Student: How does a binder grip a site made largely of loops, where oily side chains sit among polar backbone groups?

Tutor: It has to cover the oily parts while replacing any hydrogen bonds they and their neighbours lose to water. That is the problem on this target, a redoxin domain protein from Chlorobium. All structures and binding outcomes here are computational predictions, not measurements.

Student: The target sequence is: MFTMIRRTALLSLAALLIVSLYSPTLSAASPAASSLKVPAFSATALDGRTVSSANLAGKTYIVNFFASWCPPCRAEIPDMVELQKAYTSKGFTFVGIAVSDSEPSIRDFVRRSGISYPVVVDNGSVASAFSPLVSGGLRSIPTSFVVNASGRVTHVFAGARSREAFKVMIDEALGKPKTAK

The starting minibinder, 73 residues long, is: VDNGLPAKVYNPRRRATYFIFINFDEADGFYYVYLYRADRPGEFPKQLAKYRFRSEAEAERAVERLERRVARA

Folding the sequences together gives this model.
Amino acid sequence: MFTMIRRTALLSLAALLIVSLYSPTLSAASPAASSLKVPAFSATALDGRTVSSANLAGKTYIVNFFASWCPPCRAEIPDMVELQKAYTSKGFTFVGIAVSDSEPSIRDFVRRSGISYPVVVDNGSVASAFSPLVSGGLRSIPTSFVVNASGRVTHVFAGARSREAFKVMIDEALGKPKTAK
Amino acid sequence: VDNGLPAKVYNPRRRATYFIFINFDEADGFYYVYLYRADRPGEFPKQLAKYRFRSEAEAERAVERLERRVARA
């Protein structure tokens, strides 16, 4: 009698432990970002600011690769502008990296869109620095890299995202605990 | 080193630059491949095509096919 109770309890506990030990990522919202150190990069923004991994040390930021002519890029940018306003005081900034685009087009787009965060017209150096963080290289725009205050890339996501998806990623990178484990 | 993002292919016979990129649409769950063309440096590119795929792997293969297609003389 005691041996059967112990076997049944052990099998039930083992099943729970196996599920717990093999805990699949129940969150399928984004691919798990590697906890890699942010690549060294440095560039001059359109407003004359130096934007670099060194100057951004201690800040949380999102590096966003985009082009002003790219429809999905244009679709997410209004939400990014609003989130920049909401999060600037919390030690957060976006960094726009314009690729395959002309400086006059980007300057006009930044002005018309109300972008207040730094924007770089990339000569290929920033894209080259970040490309190894993506399997197969950077092939998507928009693509965003979330960097926490410790200089770690916590998320990489390709494609346009909603305001809510950005907000979740920024809050997590700022160190707000998730409700899920 | 070619750091083209999006993928950037110049065809000298057509005197055109092609841009090819993937976008995942969160709303419908599909991977889109966009093909754009510019006829002059600095010109605002125009959309030539938009393709839809169920998987990233399919979309990546489509990018490779398009790169070869637009590079041909």
């Amino acid at each position: 009698m005691f041996t059967m109770i112990r076997r049944t309890a052990l099998l039930s506990l083992a099943a729970l432990l196996i599920v717990s030990l093999y805990s699949p990522t129940l969150s399928a919202a984004s691919p798990a970002a590697s906890s890699l150190k942010v690549p060294a990069f440095s560039a001059t923004a359109l407003d004359g600011r130096t934007v670099s991994s060194a100057n951004l040390a201690g800040k949380t930021y999102i590096v966003n690769f985009f082009a002003s002519w790219c429809p999905p890029c244009r679709a997410e940018i209004p939400d990014m502008v609003e989130l920049q306003k909401a999060y600037t005081s919390k030690g957060f900034t976006f960094v726009g990296i314009a690729v395959s685009d002309s400086e006059p087009s980007i300057r006009d787009f930044v002005r018309r869109s109300g972008i207040s965060y730094p924007v770089v017209v990339d000569n290929g150096s920033v894209a080259s620095a970040f490309s190894p963080l993506v399997s197969g290289g950077l092939r998507s725009i928009p693509t965003s890299f979330v960097v926490n205050a410790s200089g770690r890339v916590t998320h990489v996501f390709a494609g346009a995202r909603s305001r809510e998806a950005f907000k979740v990623m920024i809050d997590e990178a700022l160190g707000k605990p998730k409700t899920a484990k | 080193v070619d750091n083209g993002l999006p993928a950037k292919v110049y065809n000298p016979r057509r005197r055109a630059t092609y841009f090819i990129f993937i976008n995942f649409d969160e709303a419908d769950g599909f991977y889109y491949v966009y093909l754009y063309r510019a006829d002059r440096p600095g010109e605002f590119p125009k959309q030539l095509a938009k393709y839809r795929f169920r998987s990233e792997a399919e979309a990546e293969r489509a990018v490779e096919r398009l790169e070869r297609r637009v590079a041909r003389a």

Each candidate changes the best design so far. What is the impact of binder Leu5Trp on binding strength?

Tutor: Predicted strength decreases. Leu5, in a binder loop, nestles against target Phe65 and Leu138 through Ile141, and its backbone hydrogen-bonds to target Ser100. Tryptophan gives no reliable placement, perhaps because its double ring is too bulky there.

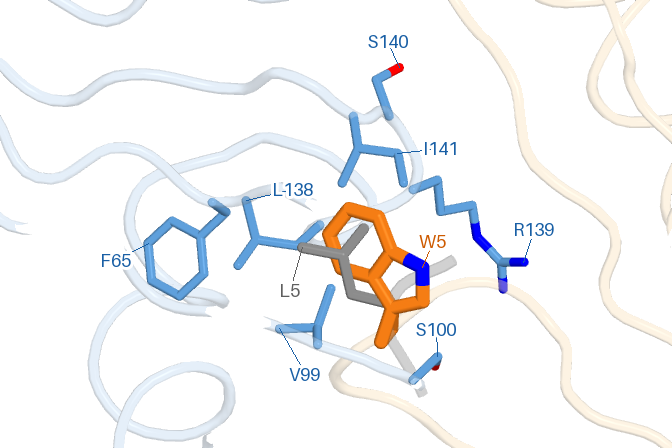
Leu5Trp near target Phe65, Leu138 and Ile141, with the old side chain gray, the new one orange and target residues blue. These views use one predicted model apiece and draw its polar contacts as dashes; the discussion ignores those that don't recur across predictions.

Student: Would Glu26Leu with Gly42Leu compromise the binder's hold?

Tutor: Yes, the predicted hold weakens. Both are loop positions: Glu26 hydrogen-bonds to the backbone of target Ser162, while Gly42 only grazes target Ser102 and Ser105. A leucine side chain cannot make that bond, but the new arrangement is uncertain, and either change could be responsible.

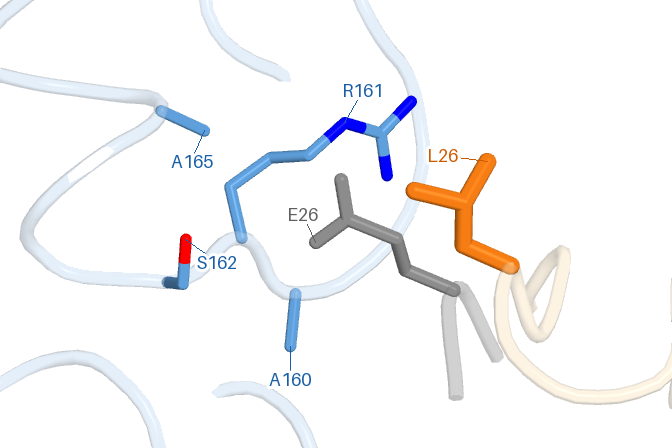
Glu26Leu beside target Arg161 and Ser162.

Student: Which direction does affinity move with Tyr36His?

Tutor: Upward, in the prediction, so His36 is carried forward. On the binder's third strand, both rings lie against target Trp69 and Pro71. Elsewhere, binder Leu5 gains target Val99, and binder Tyr34 gains target Pro71. The smaller ring may let its surroundings settle closer.

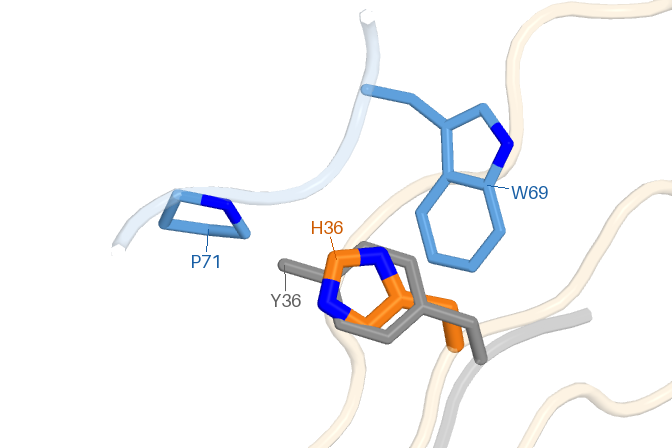
Tyr36His beside target Trp69 and Pro71.

Student: Suppose Phe21Val, Asn23Gln, Phe44Tyr and Pro45Tyr come together. What happens to binding?

Tutor: Computed binding decreases sharply. On the second strand, Phe21 covers target Trp69, Cys70, Pro72 and Ile141, and Asn23 meets that same proline. Binder loop residues Phe44 and Pro45 rest on target Trp69. The candidate has no dependable docked structure. Losing the broad Phe21 ring is a plausible cost, but the changes cannot be separated.

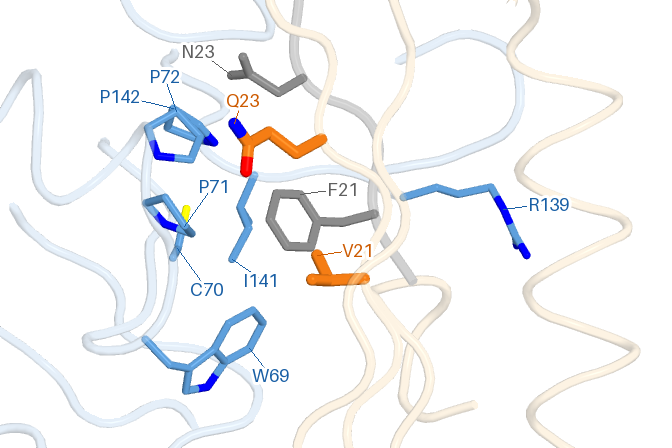
Phe21Val and Asn23Gln near target Trp69, Pro72 and Ile141.

Student: Would the binder bind better or worse after Pro6Val and His36Tyr?

Tutor: Much worse, by prediction. Loop residue Pro6 touches target Trp69 and Ser100, and His36 touches target Trp69 and Pro71. Where their replacements sit is unclear. Restoring tyrosine undoes a favorable change, and losing proline may also loosen the loop.

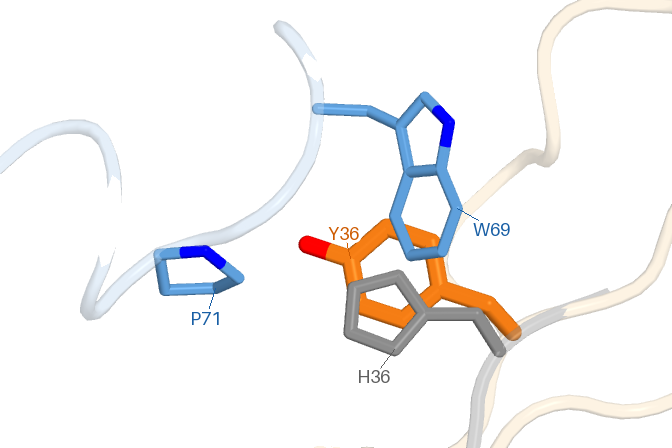
His36Tyr beside target Trp69 and Pro71.

Student: True or false: Asn23Gln with His36Phe would outperform the best design so far.

Tutor: False, it is expected to underperform by a wide margin. Yet Gln23 still meets target Pro72, and Phe36 still meets target Trp69 and Pro71. The contacts don't explain the drop.

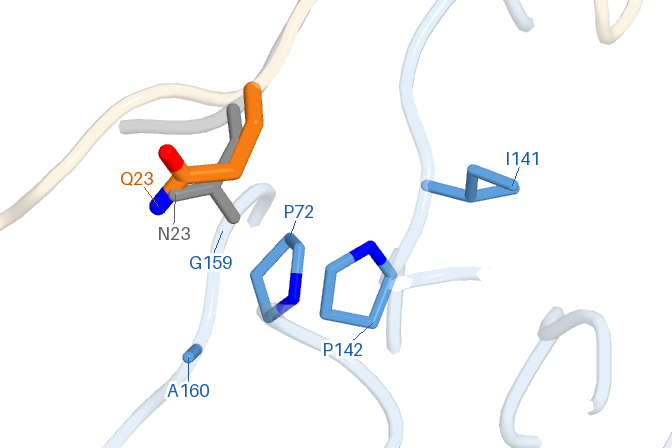
Asn23Gln near target Pro72, Ile141 and Gly159.

Student: How do Pro6Ile and Ile22Val affect binding strength?

Tutor: Modelled strength falls steeply. Pro6 lies on target Trp69 and Ser100, while Ile22, on the second strand, hydrogen-bonds through its backbone to target Ser140 and Ile141. Neither replacement can be placed with confidence. Valine keeps those backbone groups, so any harm from it would presumably come through shape.

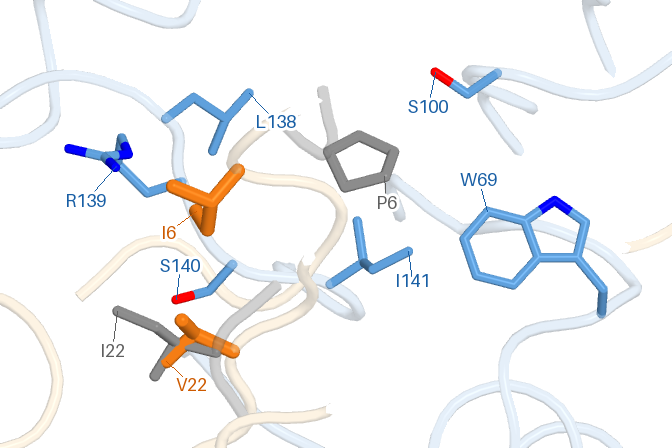
Pro6Ile and Ile22Val laid onto the earlier design's pose, near target Trp69, Ser100, Ser140 and Ile141.

Student: Would Asn23Trp alone loosen the hold?

Tutor: Yes, the predicted loss is large. Asparagine fits against target Pro72, whereas tryptophan leaves the binding geometry unresolved. This suggests that the spot suits a small polar side chain better than a big ring.

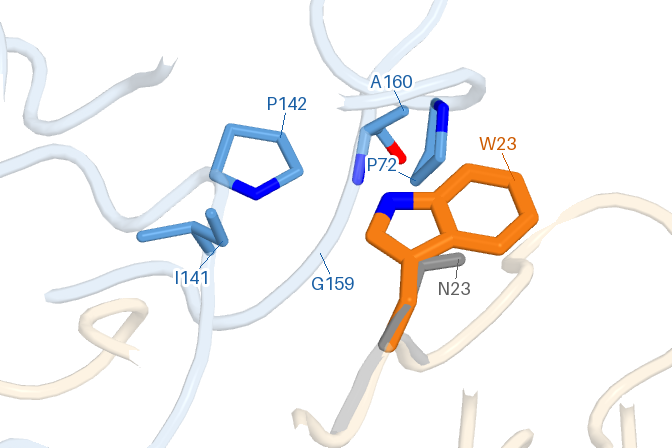
Asn23Trp laid onto the earlier design's pose, near target Pro72, Pro142 and Gly159.

Student: Which way does affinity go with Tyr34Lys?

Tutor: Far downward, as computed. Tyr34, on the third strand, covers target Pro71 and Pro72, and no trustworthy complex emerges with lysine. Aromatic faces stack well on proline rings, which a flexible, charged chain probably cannot imitate.

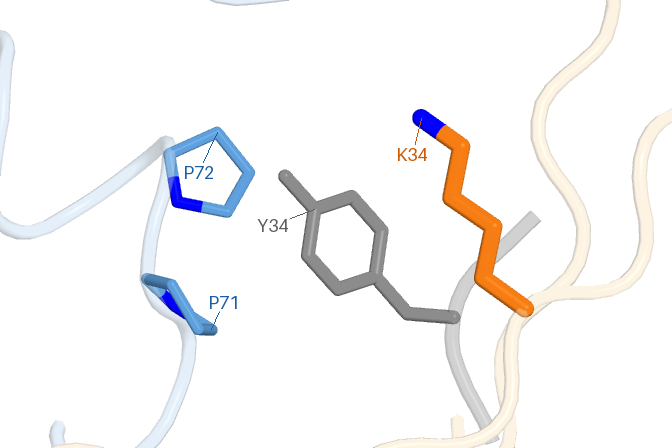
Tyr34Lys beside target Pro71 and Pro72.

Student: What happens to binding with Asp2Asn and Leu5Phe?

Tutor: Predicted binding increases, and both changes are carried forward. Binder loop position 2 has no lasting target contact either way. Phe5 keeps leucine's contacts with target Val99, Leu138, Arg139 and Ile141, and regains target Phe65, Ser140 and the backbone bond to Ser100. Binder Pro6 also reaches target Val99, and binder Asn23 hydrogen-bonds to the backbone of target Ile141. Fuller packing may help, though neither change is isolated.

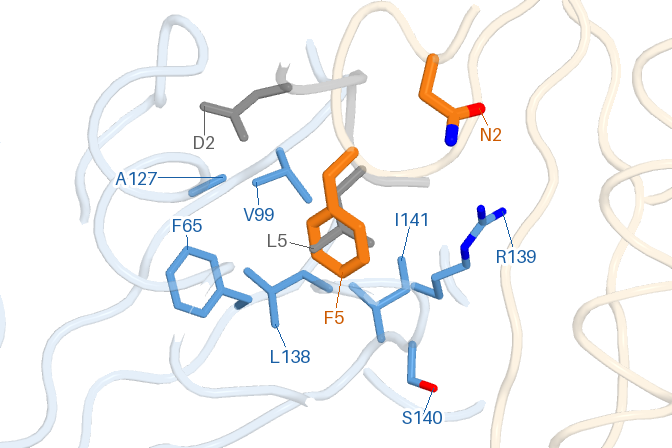
Leu5Phe and Asp2Asn with target Phe65, Val99, Leu138 and Ile141.

Student: Is binding better or worse after Phe5Leu, Lys8Arg, Phe44Glu and Glu64Asp?

Tutor: Better, in the prediction, making this the best design so far. In the binder's helix, Glu64 only brushes target Arg139, but Asp64 forms a salt bridge with it. Leu5 keeps phenylalanine's contacts, Glu44 touches target Trp69 as Phe44 does, and position 8, on the first strand, makes no steady contact before or after. Binder Pro6 loses target Val99. The charge pairing is an appealing explanation, but this comparison cannot single it out.

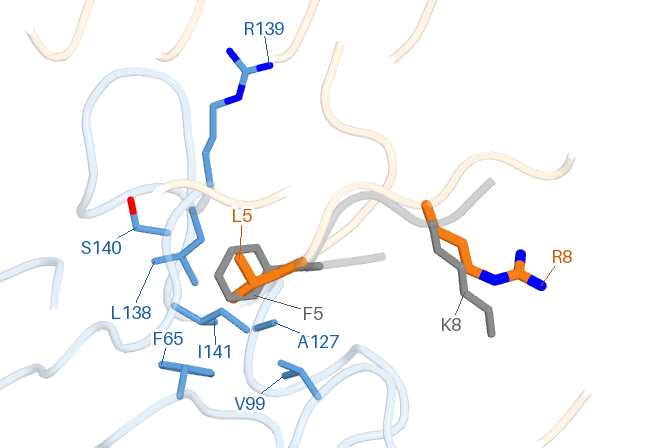
Phe5Leu and Lys8Arg with target Phe65, Val99 and Arg139.

Student: True or false: Phe19Val would beat that design.

Tutor: False, its computed binding is far weaker. Phe19, on the second strand, spans target Trp69 and Ser100, while valine reaches only the tryptophan. Binder Leu5 also loses its backbone bond to target Ser100, although binder Pro6 gains target Val99. The ring probably both covers the target and supports the neighbouring binder loop.

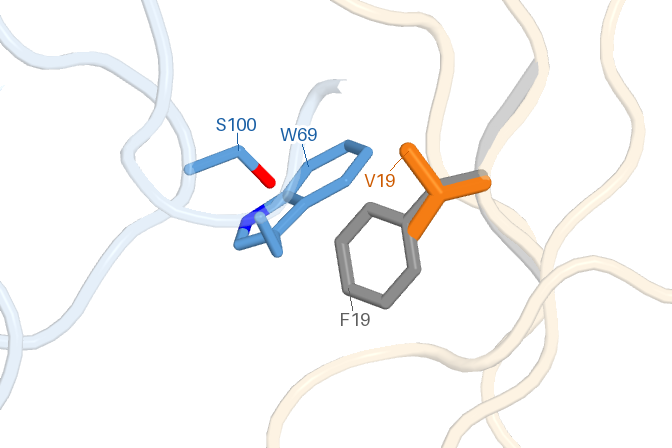
Phe19Val beside target Trp69 and Ser100.

Student: What is the impact of Pro6Val by itself?

Tutor: Predicted strength decreases. Valine gives up proline's contacts with target Trp69 and Ser100, and the binder shifts. Its Leu5 loses target Phe65 and Val99, and swaps its backbone bond from target Ser100 to Ser140. Binder Asn3 gains packing and a backbone bond with target Ala160, apparently too little to compensate. Proline's rigidity may keep this loop aligned.

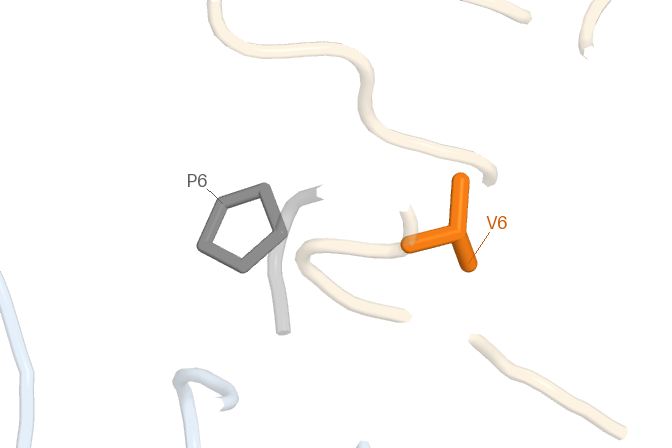
Pro6Val, with the old binder laid onto the new pose and no target residue close enough to draw.

Student: Would Asn23Met with Tyr34Trp compromise the hold?

Tutor: Yes, severely, according to the prediction. Met23 keeps target Pro72 and adds Gly159, and Trp34 still covers target Pro71 and Pro72. However, binder Ile22 loses its backbone-to-backbone bond with target Arg139. Extra bulk at either position may nudge the strand out of line.

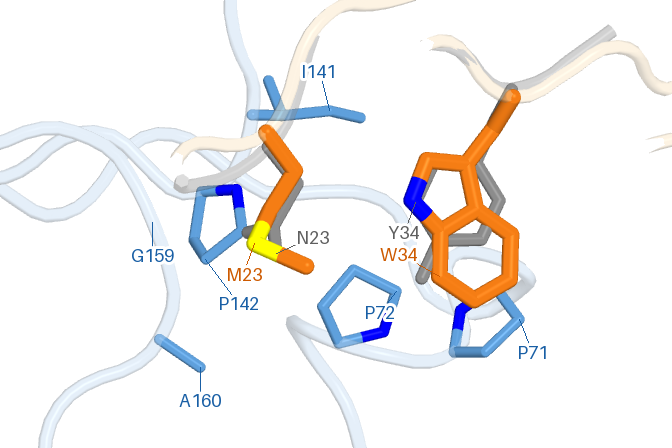
Asn23Met and Tyr34Trp near target Pro71, Pro72 and Gly159.

Student: Where does affinity move with Pro6Val and Asn23Arg?

Tutor: Downward, as modelled. The binder sits differently, with Val6 losing proline's contacts and Arg23 touching target Pro72 as asparagine does. Pro6Val is unfavorable alone, so arginine's share is unclear.

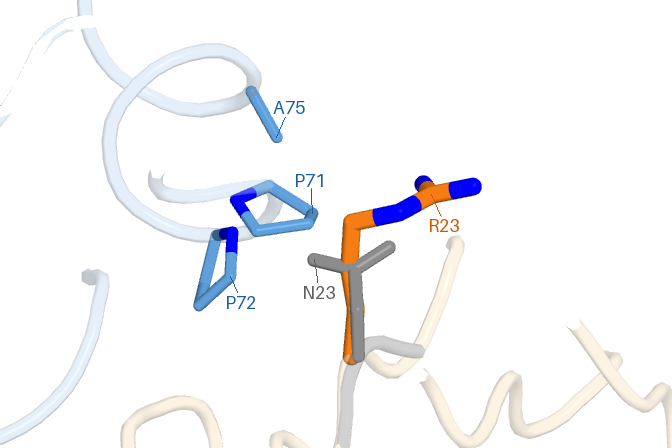
Asn23Arg near target Pro71, Pro72 and Ala75, with the old binder laid onto the new pose.

Student: Suppose the only change is Asp64Glu. What happens?

Tutor: Expected binding decreases. The salt bridge to target Arg139 disappears, and glutamate finds no steady partner. This isolates position 64: the charge is identical, so aspartate's shorter reach probably positions it better.

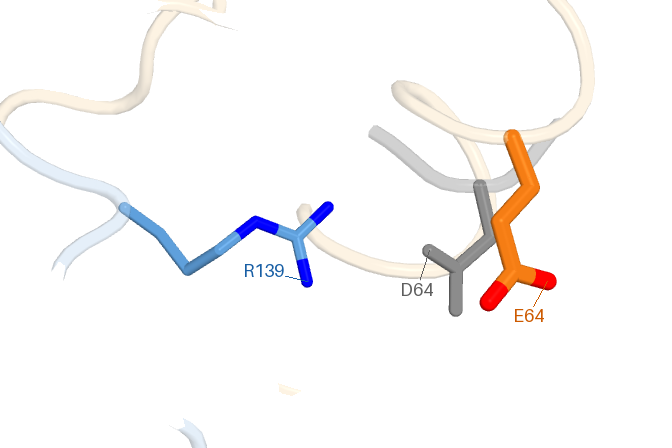
Asp64Glu beside target Arg139.

Student: Would the binder do better or worse with Pro45Ala?

Tutor: Worse, by prediction. Alanine still touches target Trp69, but binder Leu5 loses its backbone bond to target Ser100, while binder Pro6 gains target Val99. A less rigid loop may alter how the whole binder sits.

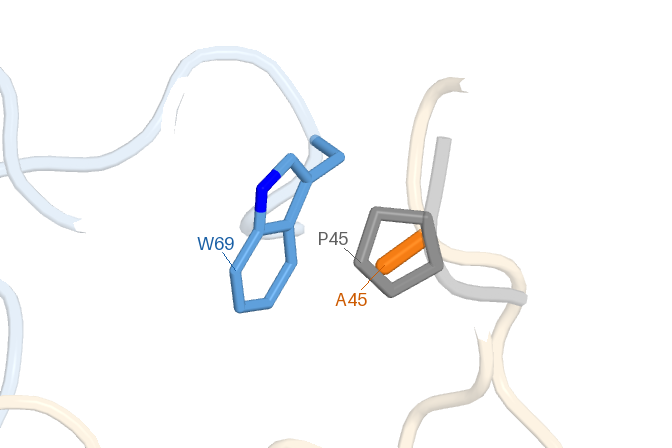
Pro45Ala beside target Trp69.

Student: Which design comes out best overall?

Tutor: The one carrying Asp2Asn, Lys8Arg, Tyr36His, Phe44Glu and Glu64Asp, with leucine back at position 5. It is predicted to bind far better than the start, and its interface is modelled with confidence.

Its sequence is: VNNGLPARVYNPRRRATYFIFINFDEADGFYYVYLHRADRPGEEPKQLAKYRFRSEAEAERAVDRLERRVARA

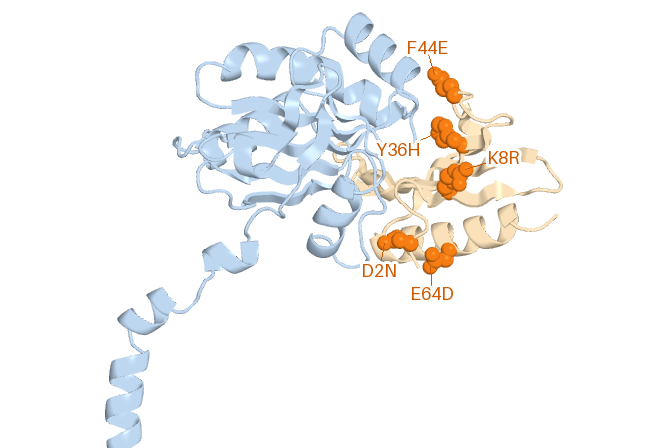
The final complex, with the target pale blue, the binder pale orange and side chains that differ from the start as orange spheres.

Student: So what does this target want from a binder?

Tutor: The predictions favor rings over target Trp69, Pro71 and Pro72: binder Phe19, Phe21, Tyr34 and the compact His36, although Phe21 is never changed alone. They favor leucine, or perhaps phenylalanine, at binder position 5 against target Phe65 and Leu138, and prolines at binder positions 6 and 45.

For polar contacts, they favor binder Ile22 pairing its backbone with target Arg139 and Ile141, a small Asn23 next door, and a short acidic Asp64 facing target Arg139. They disfavor tryptophan at binder positions 5 and 23, replacing the rings at 19 and 34, and giving up either loop proline.